# Side-chain swaps in a nanobody against a Blautia nucleotidyltransferase domain-containing protein

Target sequence: MSKLMQDLIEEYVEAIKKIYGSHVRQIILYGSYARGDFRPDSDVDIMILVDMSDLELKAYAQQLSYMTYDFNMDNDLDIKPIAKSEEMESLF

Starting nanobody: QVQLQESGGGLVQAGGSLRLSCAASGNTAGIYRVGWYRQAPGKEREFVAAITLFGRTKYADSVKGRFTISRDNAKNTVYLQMNSLKPEDTAVYYCASGSGRYWGQGTQVTVSS

In silico complex, binder last:
């Protein structure tokens, strides 16, 4: 993966953290970019695991969608984020 | 959801300077790019300058070298420093988020000769 692409993915990760704040548990790059067999026109597959309920997660969907669209257009990328709830469970 | 408020417009003599501010409030965490646009009487709105969350900038050719866009992330505010102003810079200046989903109400800039 090129230095330019690494820098762009890191910027996108920081934009995700600005949206979700301390709720971010994990950000996972997967698919062809994780394996290293990507092409110039490959999707960038990103999973975002956040510590909030499914209901709360809906409140962030528009912000993620709008930020991602603008980021993709500005940088000629095709990032495909999936945000998933990962609440901490009570032991009881 | 997002409110944008411009300020800093006014009357200035040719060759002078003004600094415009665009303050963002509301649900601002997902804003990636903020732009300035302007509209002179009888003309279509035109792009002036834009800045991304990470400080990358773009300028219209007509203002390059005279105008500087910057941001203060702590204040959720984007600035447009306008130097060497000309009468043809007279317009209402608007800030907008991203691809134009949210717009401010505009601030008048008048440059007299």
């Amino acid at each position: 993966m090129s230095k330019l692409m690494q820098d762009l993915i890191e910027e996108y990760v920081e934009a995700i953290k600005k949206i979700y704040g301390s709720h971010v548990r994990q950000i996972i790059l997967y698919g062809s970019y994780a394996r290293g067999d990507f092409r110039p026109d490959s999707d960038v597959d990103i999973m975002i695991l956040v510590d909030m309920s499914d209901l709360e997660l809906k409140a962030y969907a528009q912000q993620l969608s709008y930020m991602t669209y603008d980021f993709n257009m500005d940088n000629d990328l095709d990032i495909k984020p999936i945000a998933k709830s990962e609440e901490m469970e009570s032991l009881f | 959801q997002v409110q944008l408020q411009e300020s800093g417009g006014g009357l200035v003599q040719a060759g002078g300077s003004l600094r415009l501010s665009c303050a963002a409030s509301g649900n601002t965490a997902g804003i990636y790019r903020v732009g300035w646009y302007r509209q002179a009487p009888g003309k279509e709105r035109e792009f002036v300058a834009a800045i991304t969350l990470f400080g990358r900038t773009k300028y219209a050719d007509s203002v390059k070298g005279r105008f500087t866009i910057s941001r203060d992330n702590a204040k959720n505010t984007v600035y447009l420093q306008m130097n060497s102003l000309k009468p043809e810079d007279t317009a209402v200046y608007y800030c907008a988020s991203g691809s134009g989903r949210y717009w401010g109400q505009g601030t008048q800039v008048t440059v007299s000769s």

The site on this Blautia protein is helical and rich in acidic residues. In the nanobody's CDR1 loop, Tyr32 rests against target Asp70, Phe71 and Asp74, while Arg33 pairs with Asp74. In CDR2, Leu53 lies on target Ala15 and Lys18, Phe54 covers Glu11 and Glu14, and Arg56 pairs with Glu11. From CDR3, Arg101 reaches target Tyr66 and Asp70.

All structures and binding verdicts here come from computation, and none is measured. Residues are numbered sequentially along each chain, without an antibody numbering scheme. Each candidate is built from the running best and compared with it.

## G30N/T52D

The G30N/T52D candidate underperforms the starting design by a wide margin in silico. Binder Gly30 originally makes a backbone hydrogen bond to target Gln63, and Thr52 grazes target Asp74. The candidate has no reliable pose. Crowding at position 30 or repulsion between the new aspartate and the acidic site could be responsible.

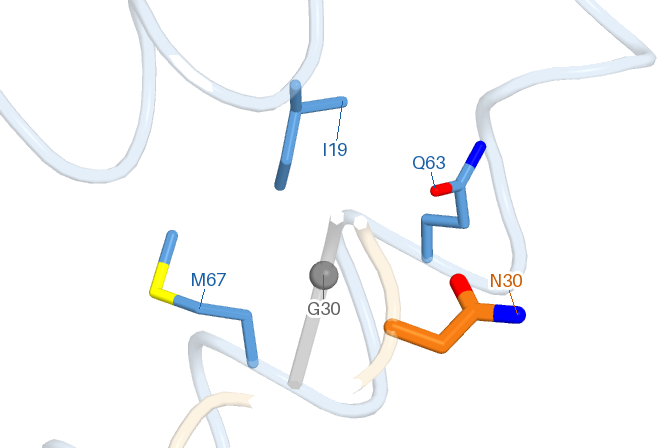
G30N overlaid on the earlier pose, with the old side chain gray, the new one orange and target Ile19, Gln63 and Met67 blue. Each close-up shows one of several predicted models, with close polar atoms joined by dashes; the text follows the consensus of the predictions, so the two can differ.

## A29T/Y32I

A29T/Y32I brings a large predicted loss. Binder Ala29 only brushes the target, but Tyr32 adds a hydrogen bond with target Asn75 to its packing around Phe71. Isoleucine has neither ring nor hydroxyl, a plausible cost, though the new complex is too uncertain to inspect and the swaps cannot be separated.

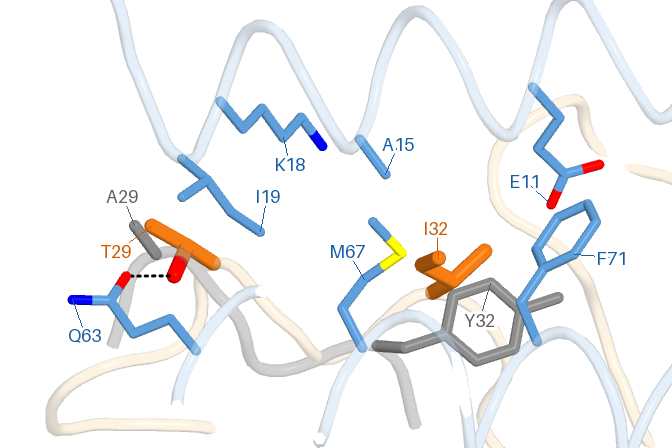
Y32I and A29T with target residues including Lys18, Ile19, Gln63 and Phe71.

## R33K

R33K is predicted to be beneficial and becomes the running best. Binder Arg33 forms a salt bridge with target Asp74; lysine keeps that bridge and also packs against the aspartate. The charge is unchanged, so the gain may come from a better fit of lysine's smaller tip.

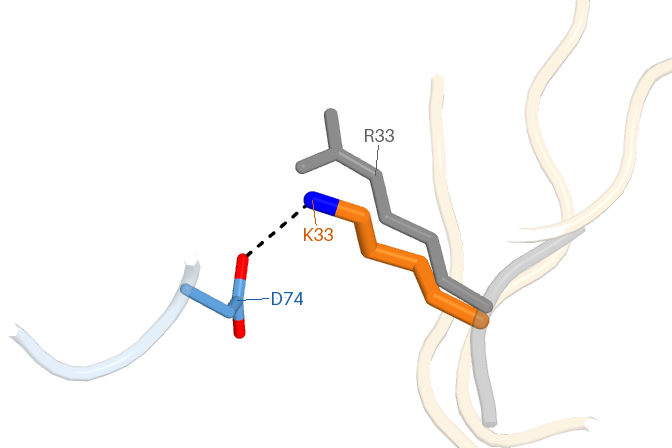
R33K beside target Asp74.

## Y32W/S99H

With Y32W/S99H, predicted binding is weaker than for the R33K design. Binder Trp32 extends its packing to target Glu11 but lacks tyrosine's hydrogen bonds to Asp74 and Asn75. In CDR3, His99 exchanges serine's hydrogen bond to target Asp70 for one to Asp74 and lies against both. The added packing may not repay the lost polar contacts.

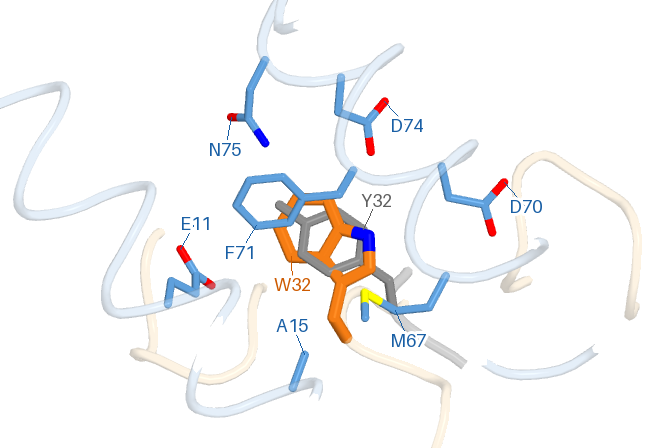
Y32W amid target Glu11, Asp70, Phe71, Asp74 and Asn75.

## R56Y

R56Y is far inferior by the score. Binder Arg56 forms a salt bridge with target Glu11, which neutral tyrosine cannot reproduce, and no trustworthy pose emerges. This single swap suggests that the positive charge helps anchor CDR2.

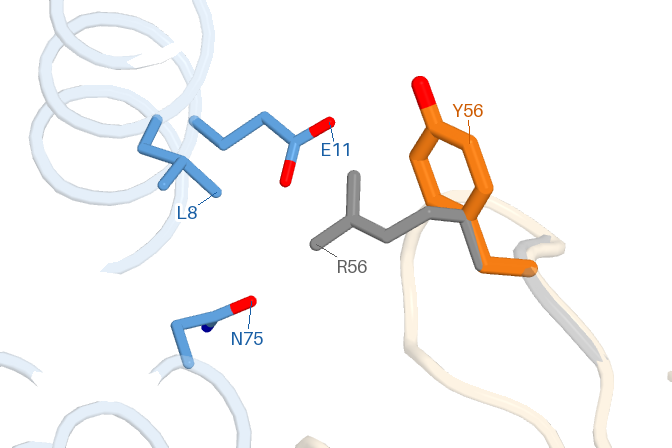
R56Y overlaid on the earlier pose, near target Leu8, Glu11 and Asn75.

## F54Y/K58I

F54Y/K58I is predicted to be strongly deleterious. In the running best, Phe54 lies over target Glu11 and Glu14, while Lys58 just reaches target Asp74. The candidate adds a hydroxyl and removes a positive charge near acidic residues. Either could hurt, but its placement is too doubtful to say which.

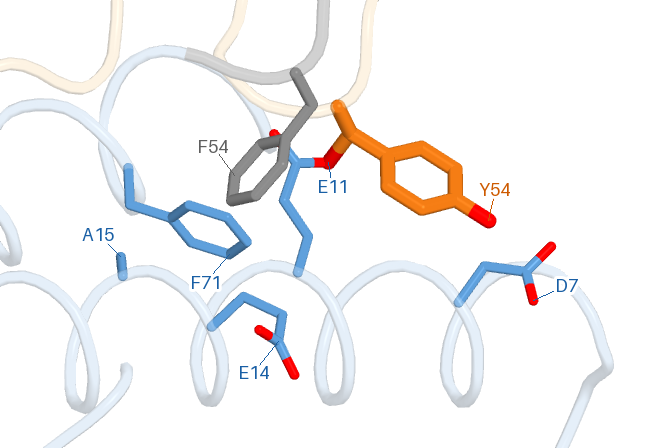
F54Y with target Asp7, Glu11, Glu14, Ala15 and Phe71.

## Y32W

On its own, Y32W underperforms the R33K design in silico. Binder Trp32 contacts target Glu11, Met67, Phe71 and Asp74 but gives up tyrosine's hydrogen bonds. CDR2 gains contacts with target Glu10 and Glu11, while binder Gly30 loses its bond to Gln63. In this background, the bigger ring seems to shift the interface at a net cost.

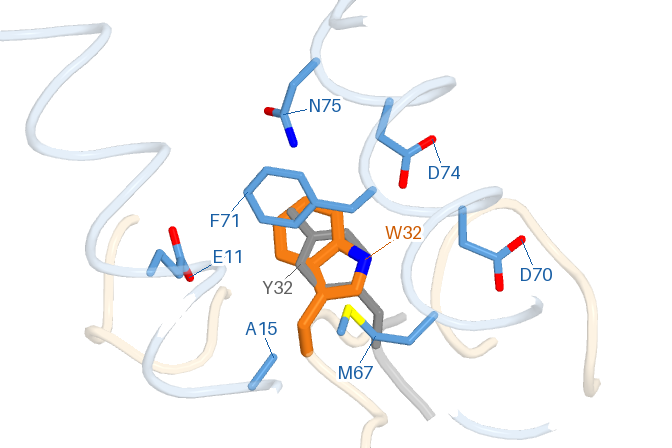
Y32W with target residues including Glu11, Met67, Phe71 and Asp74.

## K33R/G100Q

Predicted binding is much weaker with K33R/G100Q. Restoring binder Arg33 keeps the salt bridge to target Asp74 but drops the packing, and position 100 in CDR3 has no stable target contact before or after. Binder Ser99 gains contact with target Tyr69, yet Tyr32 loses its hydrogen bond to Asp74 and Arg101 its salt bridge to Asp70. Replacing the flexible glycine may disturb CDR3, compounding the reversal of R33K.

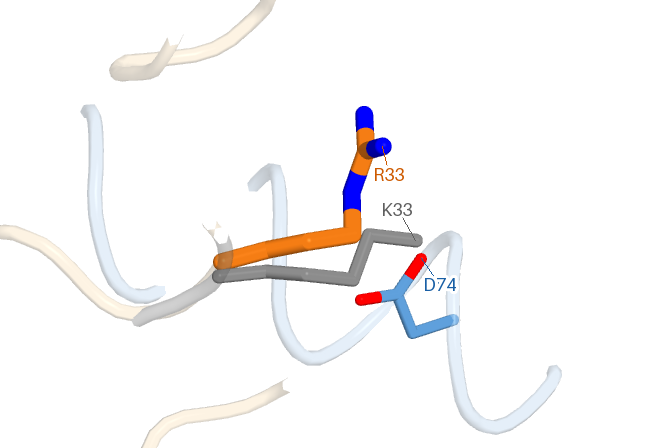
K33R next to target Asp74.

## G30R/G98W

G30R/G98W gives a large predicted loss. Binder Gly30 bonds to target Gln63 through its backbone, and Gly98 in CDR3 skims target Asp70. With bulky side chains at both positions, the nanobody finds no convincing placement, perhaps for lack of room.

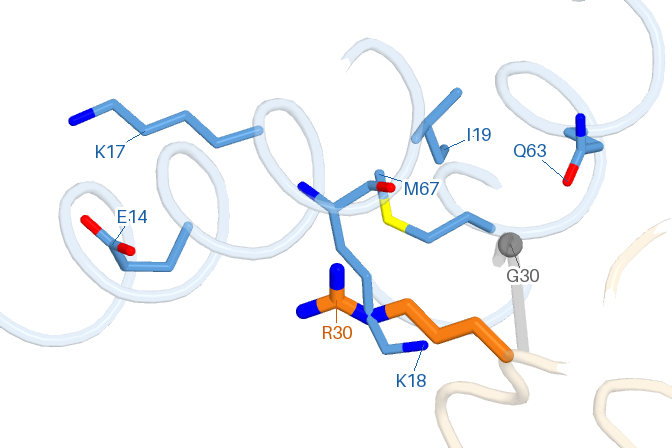
G30R overlaid on the earlier pose, with target Lys18, Ile19, Gln63 and Met67.

## A29F

A29F badly underperforms in silico. Binder Ala29 makes only glancing contact with target Lys18, Ile19 and Gln63, and phenylalanine leaves the pose unresolved. A light contact need not mean spare space: this part of CDR1 may be unable to hold a ring.

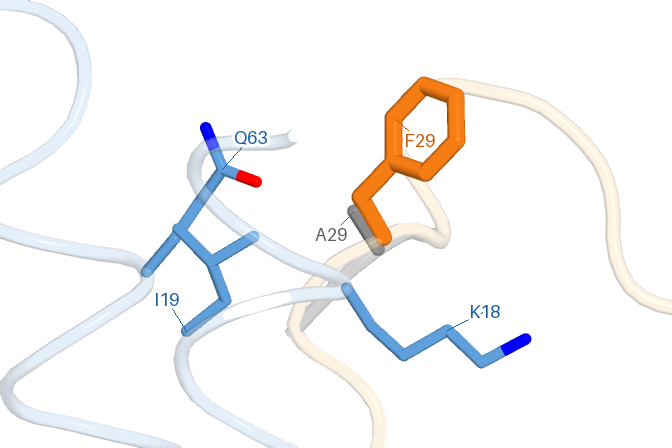
A29F near target Lys18, Ile19 and Gln63.

## F54R/G100Q

F54R/G100Q is inferior by the score. Binder Arg54 preserves the packing on target Glu11 and Glu14, adding a salt bridge to Glu10 and a backbone hydrogen bond to Glu11. Gln100 makes no lasting contact. CDR1 gains backbone bonds to target Lys18 but loses bonds to Gln63 and Asn75. The contacts do not clearly explain the loss, and either swap could be the cause.

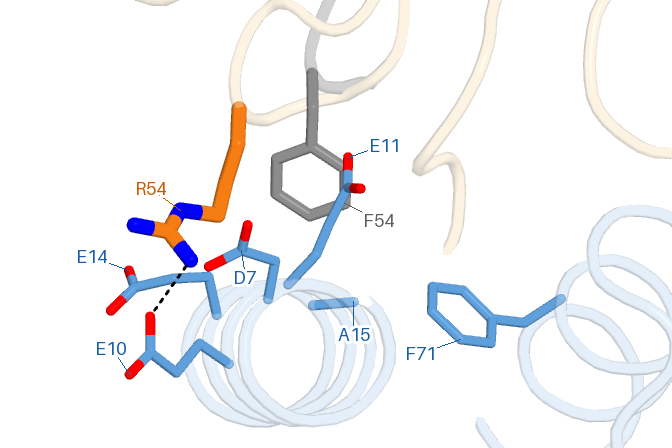
F54R among target residues including Glu10, Glu11 and Glu14.

## G30R

Alone, G30R is predicted to be highly deleterious. The arrangement in which binder Gly30 bonds to target Gln63 gives way to an unreliable pose. Every candidate replacing this glycine shares that result, suggesting that CDR1 needs its small size or backbone freedom.

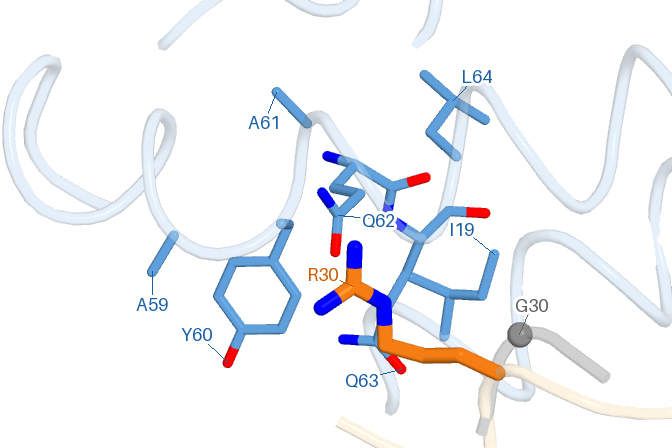
G30R overlaid on the earlier pose, beside target Ile19 and the stretch from Ala59 to Leu64.

## L53I

L53I is predicted to be neutral, so the running best keeps leucine. Both isomers at binder position 53 sit against target Ala15 and Lys18. This patch appears to accept a similarly sized aliphatic side chain with different branching.

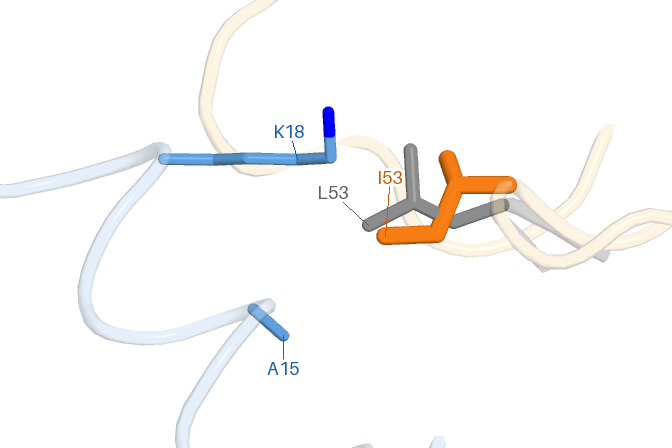
L53I against target Ala15 and Lys18.

## F54N/R101V

Predicted binding falls sharply with F54N/R101V. Binder Asn54 touches and hydrogen-bonds to target Glu11 but no longer covers Glu14. Val101 still meets target Tyr66, yet cannot form arginine's salt bridge with Asp70. Both the lost coverage and the lost charge may contribute.

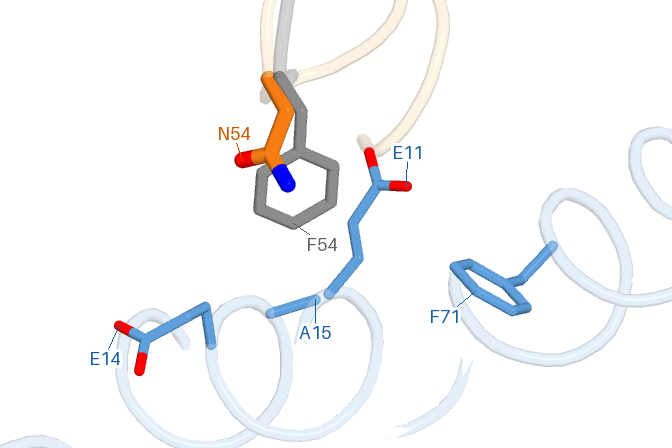
F54N with target Glu11, Glu14, Ala15 and Phe71.

## F54W/G98D

By the score, F54W/G98D is greatly inferior. It enlarges the binder ring lying on target Glu11 and Glu14 and puts a carboxylate where Gly98 approaches target Asp70. Crowding and charge repulsion are reasonable guesses, with no dependable pose to check them against.

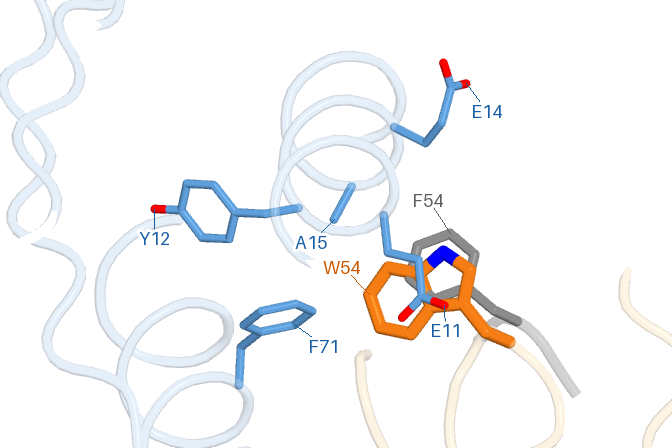
F54W near target Glu11, Tyr12, Glu14, Ala15 and Phe71.

## F54P

F54P produces a steep predicted loss. Proline removes the binder ring that covers target Glu11 and Glu14, and the complex cannot be modelled with confidence. Because proline also restricts the backbone and lacks an amide hydrogen, it may distort CDR2.

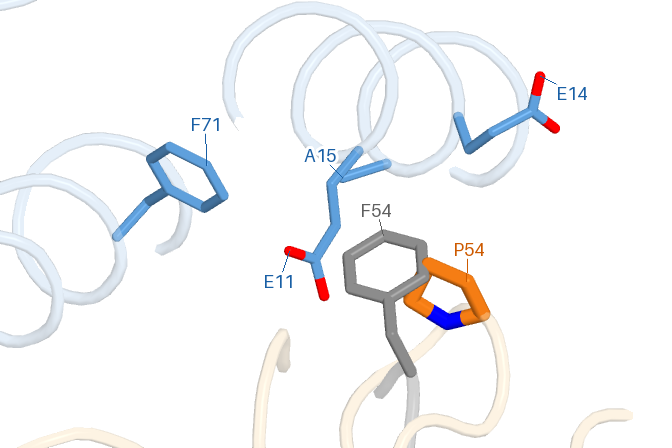
F54P alongside target Glu11, Glu14, Ala15 and Phe71.

## F54L/G98S

F54L/G98S outperforms the R33K design in silico, and both swaps join the running best. Binder Leu54 reaches target Glu10 as well as Glu11 and Glu14, while Ser98 turns glycine's faint contact with target Asp70 into packing.

Elsewhere, binder Thr28 and Ile31 gain backbone hydrogen bonds to target Lys18, and Thr52 bonds to Glu11. Binder Gly30 releases Gln63, and Tyr32 leaves Asp70. Leucine may fit the glutamates' carbon stems better while serine fills a small gap, but neither swap is tested alone.

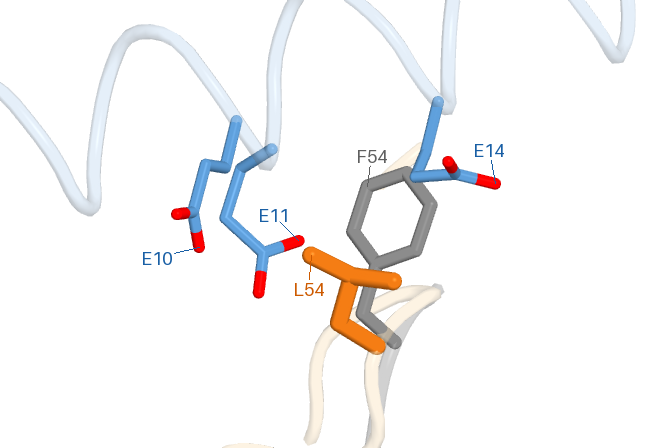
F54L with the old binder overlaid on the new pose, beside target Glu10, Glu11 and Glu14.

## S99R

S99R is predicted to be deleterious relative to the new running best. Binder Ser99 touches target Asp70 and makes a backbone hydrogen bond to Asp74. Arginine trades that bond for a salt bridge and spreads onto target Met73. Despite other added contacts, binder Arg56 loses a salt bridge to target Glu10, so a locally attractive charge may carry a cost elsewhere.

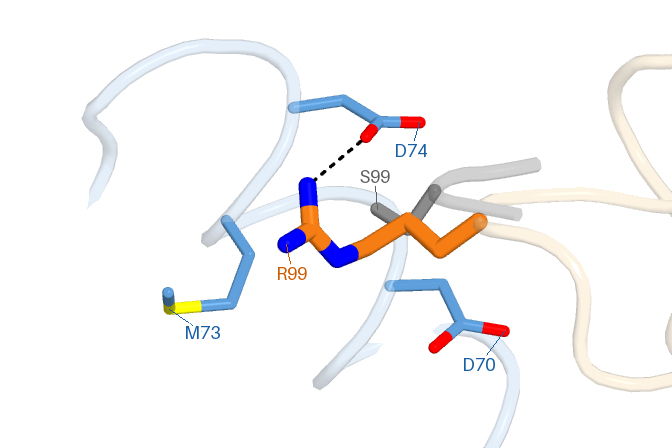
S99R with target Asp70, Met73 and Asp74.

## Y32W/S99H

Added to R33K/F54L/G98S, Y32W/S99H yields a predicted gain and is carried forward. Binder Trp32 loses tyrosine's hydrogen bond to target Asn75 but retains one to Asp74, and nestles against Glu11, Phe71, Asp74 and Asn75. His99 keeps serine's backbone bond to target Asp74 and widens its packing from Asp70 to include Tyr69 and Met73. Binder Lys33 also regains packing against Asp74.

The same pair underperforms without F54L/G98S, so those swaps may position the loops to accommodate the larger rings. A rejected swap can merit another look once the background changes.

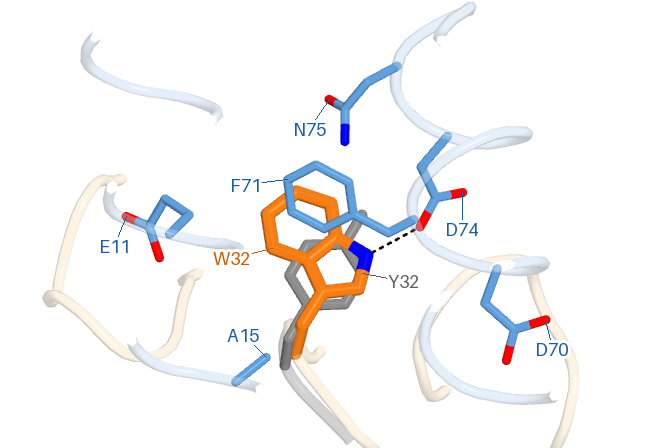
Y32W surrounded by target residues including Glu11, Phe71, Asp74 and Asn75.

## The resulting design

The overall best is Y32W/R33K/F54L/G98S/S99H. Its predicted binding is far stronger than the starting design's, and its interface is modelled with confidence.

Final nanobody: QVQLQESGGGLVQAGGSLRLSCAASGNTAGIWKVGWYRQAPGKEREFVAAITLLGRTKYADSVKGRFTISRDNAKNTVYLQMNSLKPEDTAVYYCASSHGRYWGQGTQVTVSS

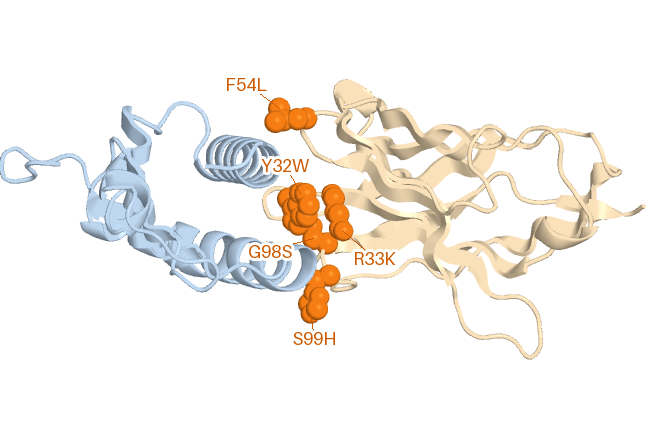
The whole final complex, with the target pale blue, the binder pale orange and the side chains of Y32W/R33K/F54L/G98S/S99H as orange spheres.

## What this target wants from a binder

The predictions favor well-placed positive charges facing the target's acidic patches: binder Lys33 at Asp74, Arg56 at Asp7, Glu10 and Glu11, and Arg101 at Asp70. Additional charge is no sure benefit, as S99R shows.

They also favor an aromatic residue at binder position 32, lying against target Phe71 and hydrogen-bonding to Asp74. Tryptophan comes out ahead only in company with Leu54, Ser98 and His99, the last two packing around target Asp70. Medium-sized hydrophobic residues suit CDR2: leucine or isoleucine at position 53, and leucine at 54 when paired with Ser98.

The modelled outcomes argue for keeping binder Ala29 and Gly30 small, and against proline at 54 or tyrosine at 56. More tentatively, since the evidence comes from paired swaps, they discourage acidic residues at binder positions 52 and 98, larger rings at 54, bulk at 98, and replacing Lys58, Gly100 or Arg101.